Designing a nanobody against an L7Ae-like ribosomal protein

A protein surface built from helix, loop and strand poses a mixed chemical problem. Exposed backbone groups need hydrogen-bond partners, nonpolar side chains need cover, and charges are costly to bury unpaired. Our target, the 50S ribosomal protein L7Ae-like protein from a Clostridia bacterium, presents such a surface to a 114-residue nanobody. All structures and binding effects here are computed, not measured, and may be mistaken.

Target sequence: MLMHRLKDAEEKVVGYKQALKAIERGRAQLVFLADNAPENLRVSILEMCQNRGVAIVEVASMTDLGKACGIQVDASVAAILNPHHHNS

Starting nanobody: QVQLVESGGGLVQAGGSLRLSCAASGSISSNNPMGWYRQAPGKQRELVAAIAGDGNIIYADSVKGRFTLSRDNAKNTVYLQMNSLKPEDTAVYYCNVQKLRLYWGQGTQVTVSS

Predicted starting complex, target first:
Amino acid sequence: MLMHRLKDAEEKVVGYKQALKAIERGRAQLVFLADNAPENLRVSILEMCQNRGVAIVEVASMTDLGKACGIQVDASVAAILNPHHHNS
Amino acid sequence: QVQLVESGGGLVQAGGSLRLSCAASGSISSNNPMGWYRQAPGKQRELVAAIAGDGNIIYADSVKGRFTLSRDNAKNTVYLQMNSLKPEDTAVYYCNVQKLRLYWGQGTQVTVSS
Repeated sequence: MLMHRLKDAEEKVVGYKQALKAIERGRAQLVFLADNAPENLRVSILEMCQNRGVAIVEVASMTDLGKACGIQVDASVAAILNPHHHNS
Repeated sequence: QVQLVESGGGLVQAGGSLRLSCAASGSISSNNPMGWYRQAPGKQRELVAAIAGDGNIIYADSVKGRFTLSRDNAKNTVYLQMNSLKPEDTAVYYCNVQKLRLYWGQGTQVTVSS
């Protein structure tokens, strides 16, 4: 399951601002976005992911996403990051 | 605004193969991620495979090595070649394209019998 990949991911960010920065900087491999997150946050993430071609996985609730991230609070957005290494 | 046409589902014996197709119409480009999700009865919908705008392909661990996603950019069409099918692959498979929101196809049933 992809949610298990988020839970086990060594390099991830949790939260709207951190995810947005990661997407903008080309660091986000896969973005998780909660269906019940505030609409303005959802729109901003979707727009940035569209601009960068980053895939989004929708998650049913912020509660489910928070649990998948291993935190005791709700999360609206999370991202698994690309490995830092890059061959040309 | 965006419309998706899925095809290729059906009934197949375990070990068999199927090829799913999904053509997207409307205002999209190769920069818009496309992919396949599936939902079995009583389970949450899960990503099977997706191709990002940069061409990178992401597979669920459960299908890696058995399923191959490809994209024809000229036709805005993705294909999912499903080999070595198992009964646990039985689900409704949904095509998806990502723009300013996620667009979904109506789904196609894949049933793998033992």

Numbering is sequential along each chain, rather than by an antibody convention. Each candidate is made from, and compared with, the baseline, the best design so far. Substitutions are always in the nanobody.

Candidate 1. N31H changes a CDR1 asparagine that hydrogen-bonds to the backbone of target Q50. Predicted binding is essentially unchanged, so N31 stays. The histidine keeps that bond, adds others to the backbone of target N51 and G53, and rests against R52 and G53. Extra contacts need not bring a net gain, perhaps because water already satisfies these groups.

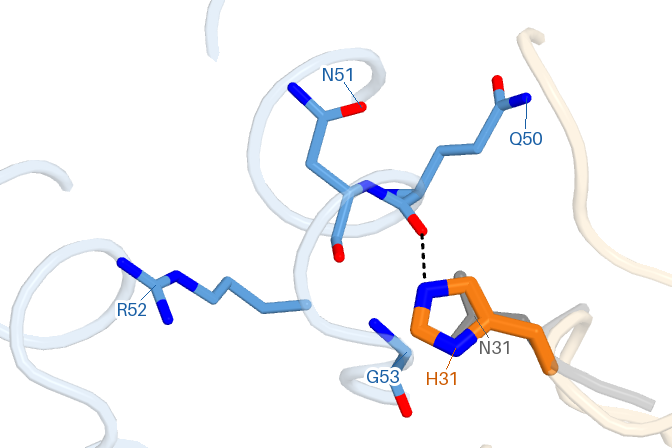
N31H beside target Q50, N51, R52 and G53, with the old side chain gray, the new one orange and target residues blue. In every panel, a dashed line is a polar contact in that particular model; some don't hold up in repeat predictions, and the text doesn't count them.

Candidate 2. P33G/K99Y/R101K alters a CDR1 proline lying against target G53 and A55, and two CDR3 residues that graze target L46, with K99 also near Q50. By the model, this candidate is far less likely to bind. No reliable complex emerges. Glycine may loosen a loop that proline stiffens, but the three effects cannot be separated.

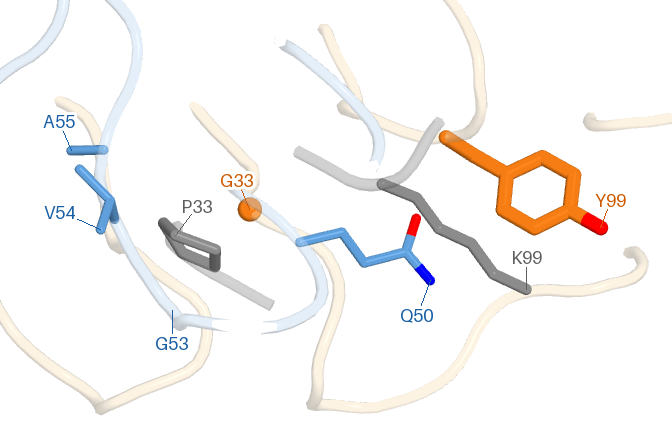
P33G and K99Y with target Q50, G53, V54 and A55.

Candidate 3. N32R replaces a CDR1 residue that only brushes target Q50. The substitution is computed to be highly unfavorable, and the nanobody's placement becomes uncertain. So slight a contact cannot explain the loss; asparagine may support the loop's shape, or arginine may not fit.

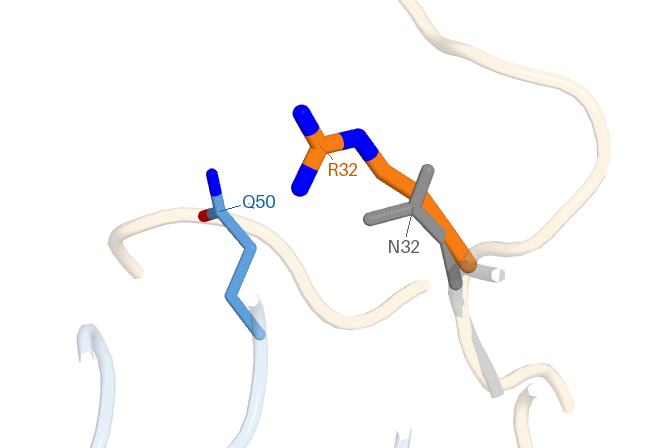
N32R near target Q50.

Candidate 4. Y59T/Q98R/L102V touches three interface residues. In CDR2, the backbone of Y59 bonds to target R5. In CDR3, Q98 hydrogen-bonds to the backbone of target V54 and I56 while contacting A55 and I56, and L102 rests on target E58. The result is far inferior by the score, with no dependable pose. Arginine would struggle to reproduce the glutamine amide's paired donor and acceptor, though its share of the loss is unknown.

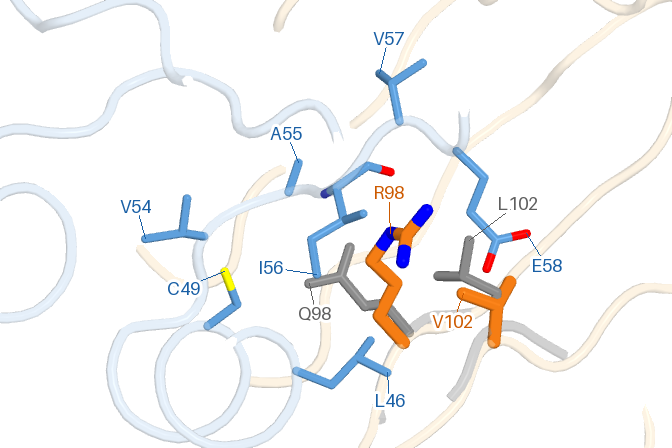
Q98R and L102V, overlaid on the baseline pose, with target L46, C49 and V54 through E58.

Candidate 5. I58R/Y59F/L102Y changes the CDR2 isoleucine covering target L30, along with Y59 (bonded to target R5) and L102 (against target E58). The modelled interaction gets much weaker, and no convincing arrangement is found. A charge beside the nonpolar L30 is one possible cause, and added bulk at 102 another.

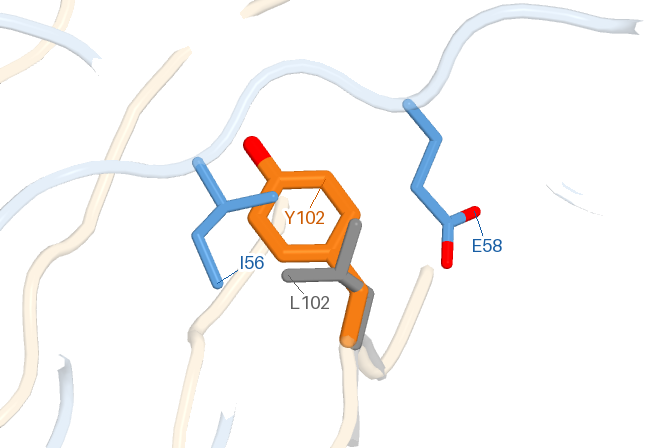
L102Y, overlaid on the baseline pose, beside target I56 and E58.

Candidate 6. K99T shortens a lysine at the fringe of target L46 and Q50. The score hardly moves, and the baseline stands. Threonine is equally peripheral. Nanobody L102 gains contact with target L46, while the backbone of L100 loses its bond to target Q50. The lysine's charge appears dispensable.

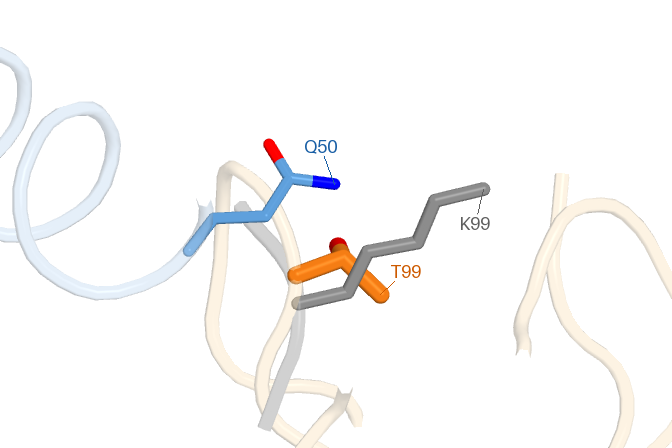
K99T near target Q50.

Candidate 7. L102M exchanges the leucine resting on target E58. This candidate is predicted to bind more tightly and becomes the baseline. Methionine contacts both I56 and E58 on the target strand. The framework also engages: Y37 gains a bond to the backbone of target E58, and Q44 meets target A60 and hydrogen-bonds to D64. A longer, flexible nonpolar chain probably lets the nanobody settle more closely along the strand.

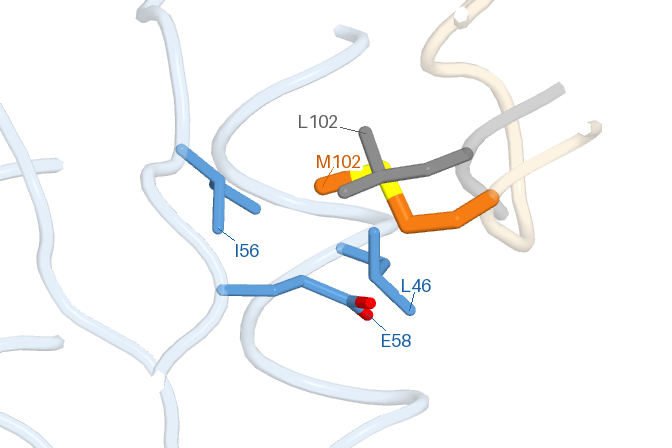
L102M with target L46, I56 and E58.

Candidate 8. P33I/G53A/L100V alters the proline on target A55, a CDR2 glycine whose backbone bonds to that of the target's own G53, and a CDR3 leucine that contacts target E47 and Q50 and bonds to Q50 through its backbone. The combination is computed to be unfavorable and yields no trustworthy pose. Isoleucine and valine branch close to the backbone and might strain their loops, but no substitution can be singled out.

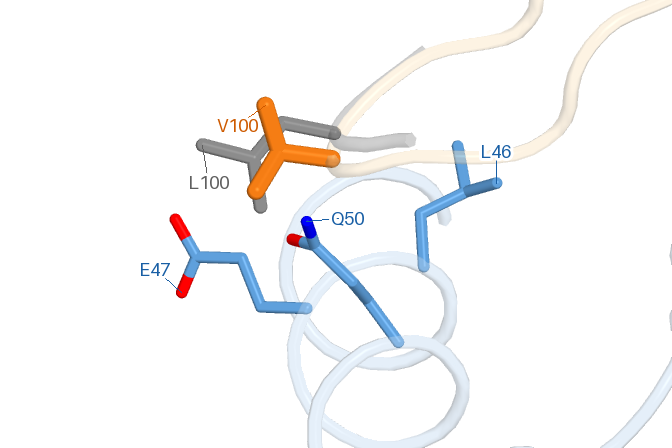
L100V with target L46, E47 and Q50.

Candidate 9. I58F/K99Y/L100D changes I58, now against target L2 and L30, the peripheral K99 near target L46 and Q50, and L100 on target E47 and Q50. The modelled interaction gets stronger, and all three are carried forward. F58 covers target Q29 and L30, Y99 leans on Q50, and D100 only skims L46 and Q50. An aromatic ring may suit the strand surface around L30, although the credit belongs to the set. The leucine's contacts at 100 are evidently not essential.

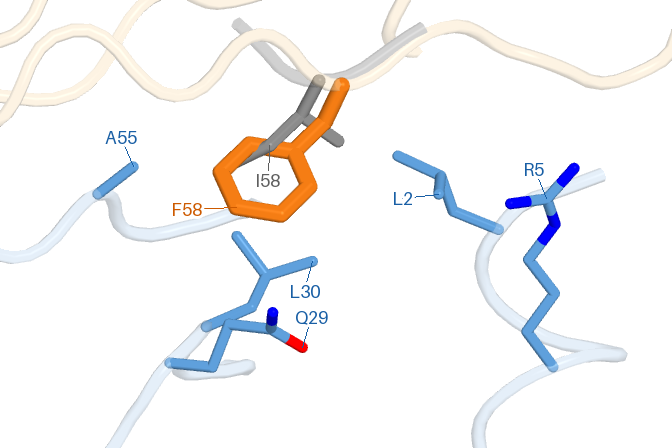
I58F with target L2, R5, Q29, L30 and A55.

Candidate 10. P33V replaces the proline against target G53 and A55. It is predicted to bind more weakly, so proline remains. Valine keeps A55 but loses G53, and a new contact between nanobody F58 and target A55 does not compensate. With the position now changed alone, we can infer that proline's compact shape or rigidity matters.

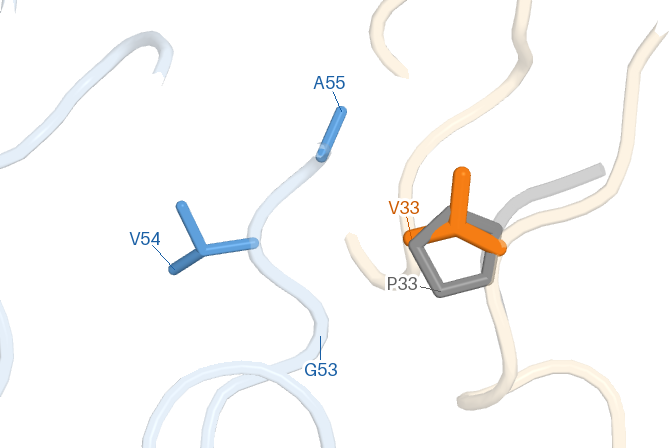
P33V with target G53, V54 and A55.

Candidate 11. Y99Q removes the ring leaning on target Q50. By the model, binding is about as likely as before, and Y99 is retained. Glutamine makes only glancing contact with target L46 and Q50. Position 99 again looks tolerant, suggesting that candidate 9 owes more to its other substitutions.

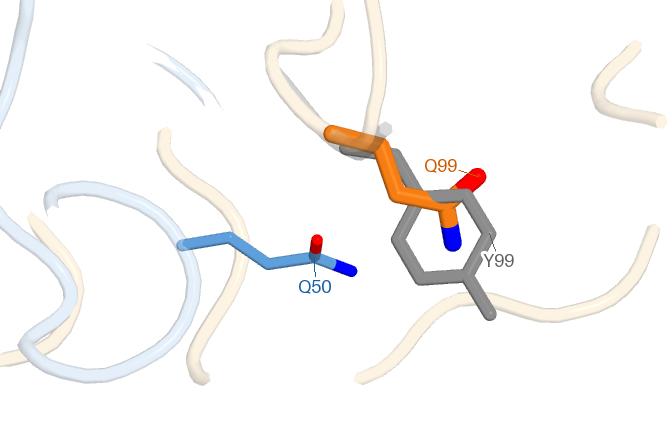
Y99Q near target Q50.

Candidate 12. N31H/P33E/D54E changes N31, bonded to the backbone of target Q50, P33 on target G53 and A55, and a CDR2 aspartate just reaching target G53. This set is greatly inferior by the score, and its binding mode is unresolved. N31H was neutral earlier, so suspicion falls on the others, especially a carboxylate at 33 facing an uncharged patch.

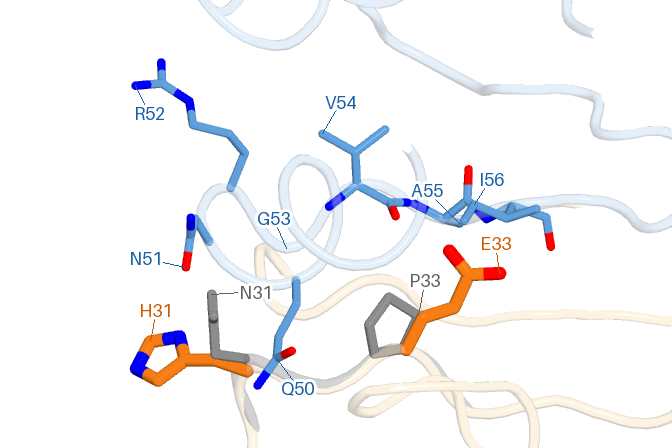
P33E and N31H, overlaid on the baseline pose, with target Q50 through I56.

Candidate 13. P33L/Y59D/D100E alters the same proline on target G53 and A55, plus two marginal residues: Y59 by target L2, and D100 by target L46 and Q50. Predicted binding is much weaker, without a credible pose. Losing proline again fits the pattern, but the acidic substitutions may contribute.

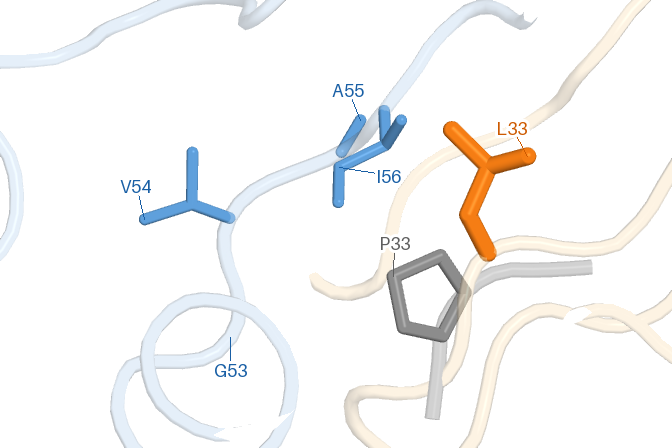
P33L with target G53, V54, A55 and I56.

Candidate 14. M102V shortens the methionine, which in this baseline contacts target L46 and E58. The model rates it less likely to bind, and methionine is kept. Valine scarcely reaches either residue, and nanobody Y99 loses its contact with target Q50. Since both leucine and valine fall behind methionine, reach seems important here.

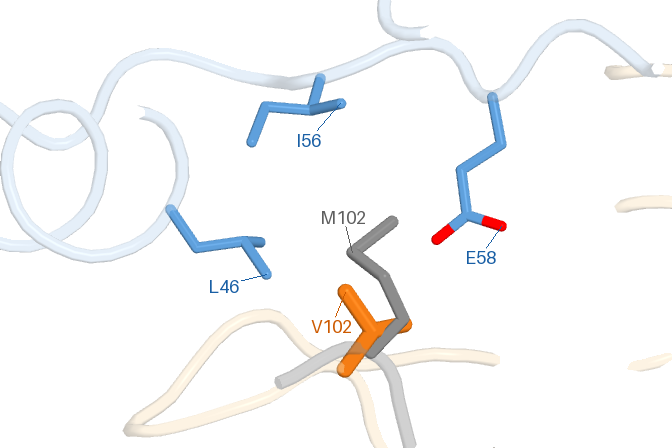
M102V with target L46, I56 and E58.

Candidate 15. G53F adds a ring to the CDR2 glycine that shares a backbone hydrogen bond with target G53. The change is computed to be favorable and enters the baseline. In place of that bond, F53 lies across target Q50, G53 and V54. Framework D61 gains a bond to the backbone of target L2 and contact with M3. Meanwhile nanobody N31, P33 and L47 lose their links to target Q50, G53 and L2, respectively. The ring probably covers enough of the helix-loop junction to repay this rearrangement, something the alanine in candidate 8 could not offer.

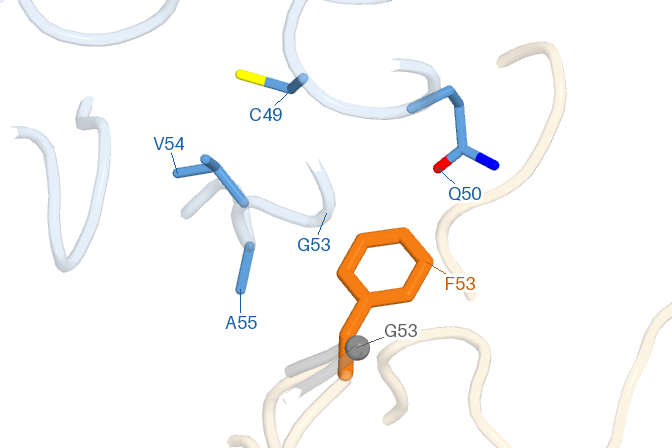
G53F with target C49, Q50, G53, V54 and A55.

Candidate 16. R101V replaces a CDR3 arginine in faint contact with target L46. The modelled interaction weakens sharply, leaving no well-defined complex, and arginine stays. The contacts do not account for this; a role in shaping CDR3 is possible.

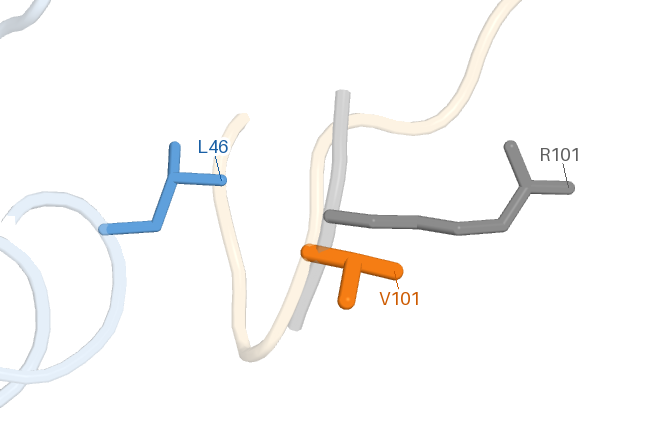
R101V near target L46.

The best design is candidate 15, which carries G53F/I58F/K99Y/L100D/L102M. It is far superior to the start by the score, and its interface is predicted with confidence.

Final nanobody: QVQLVESGGGLVQAGGSLRLSCAASGSISSNNPMGWYRQAPGKQRELVAAIAFDGNIFYADSVKGRFTLSRDNAKNTVYLQMNSLKPEDTAVYYCNVQYDRMYWGQGTQVTVSS

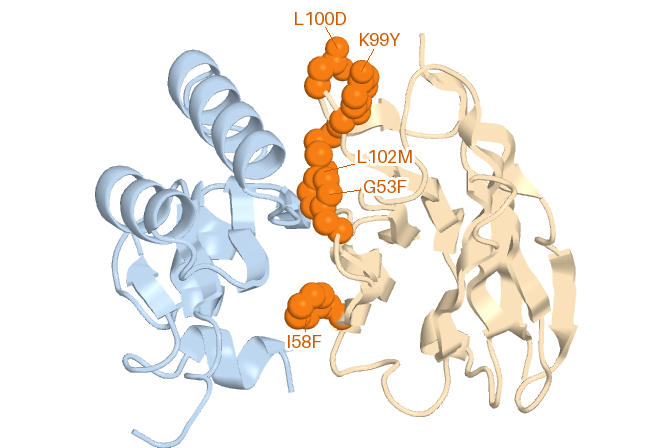
The whole final complex, with the target pale blue, the nanobody pale orange and side chains that differ from the start as orange spheres.

What does this target want? The predictions favor polar partners for its exposed backbone. Nanobody Q98 bonds to the backbone of target V54 and I56, as well as to Q50; Y37 bonds to the backbone of target E58, and D61 to that of L2 and M3. Framework R45 adds salt bridges to target D35 and E58. None of these four is tested alone, so their importance is inferred from the structure.

Around these bonds, the predictions favor well-fitted nonpolar side chains: proline at nanobody position 33 on target A55, an aromatic ring at 53 over target Q50, G53 and V54, and a long, flexible methionine at 102 against target L46, I56 and E58. Phenylalanine at 58, over target L2, Q29 and L30, is supported only as part of a set. Position 99 tolerates variety, and 31 accepts histidine. The predictions argue against replacing P33, shortening residue 102, or assuming that lightly contacting residues such as N32 and R101 are free to change.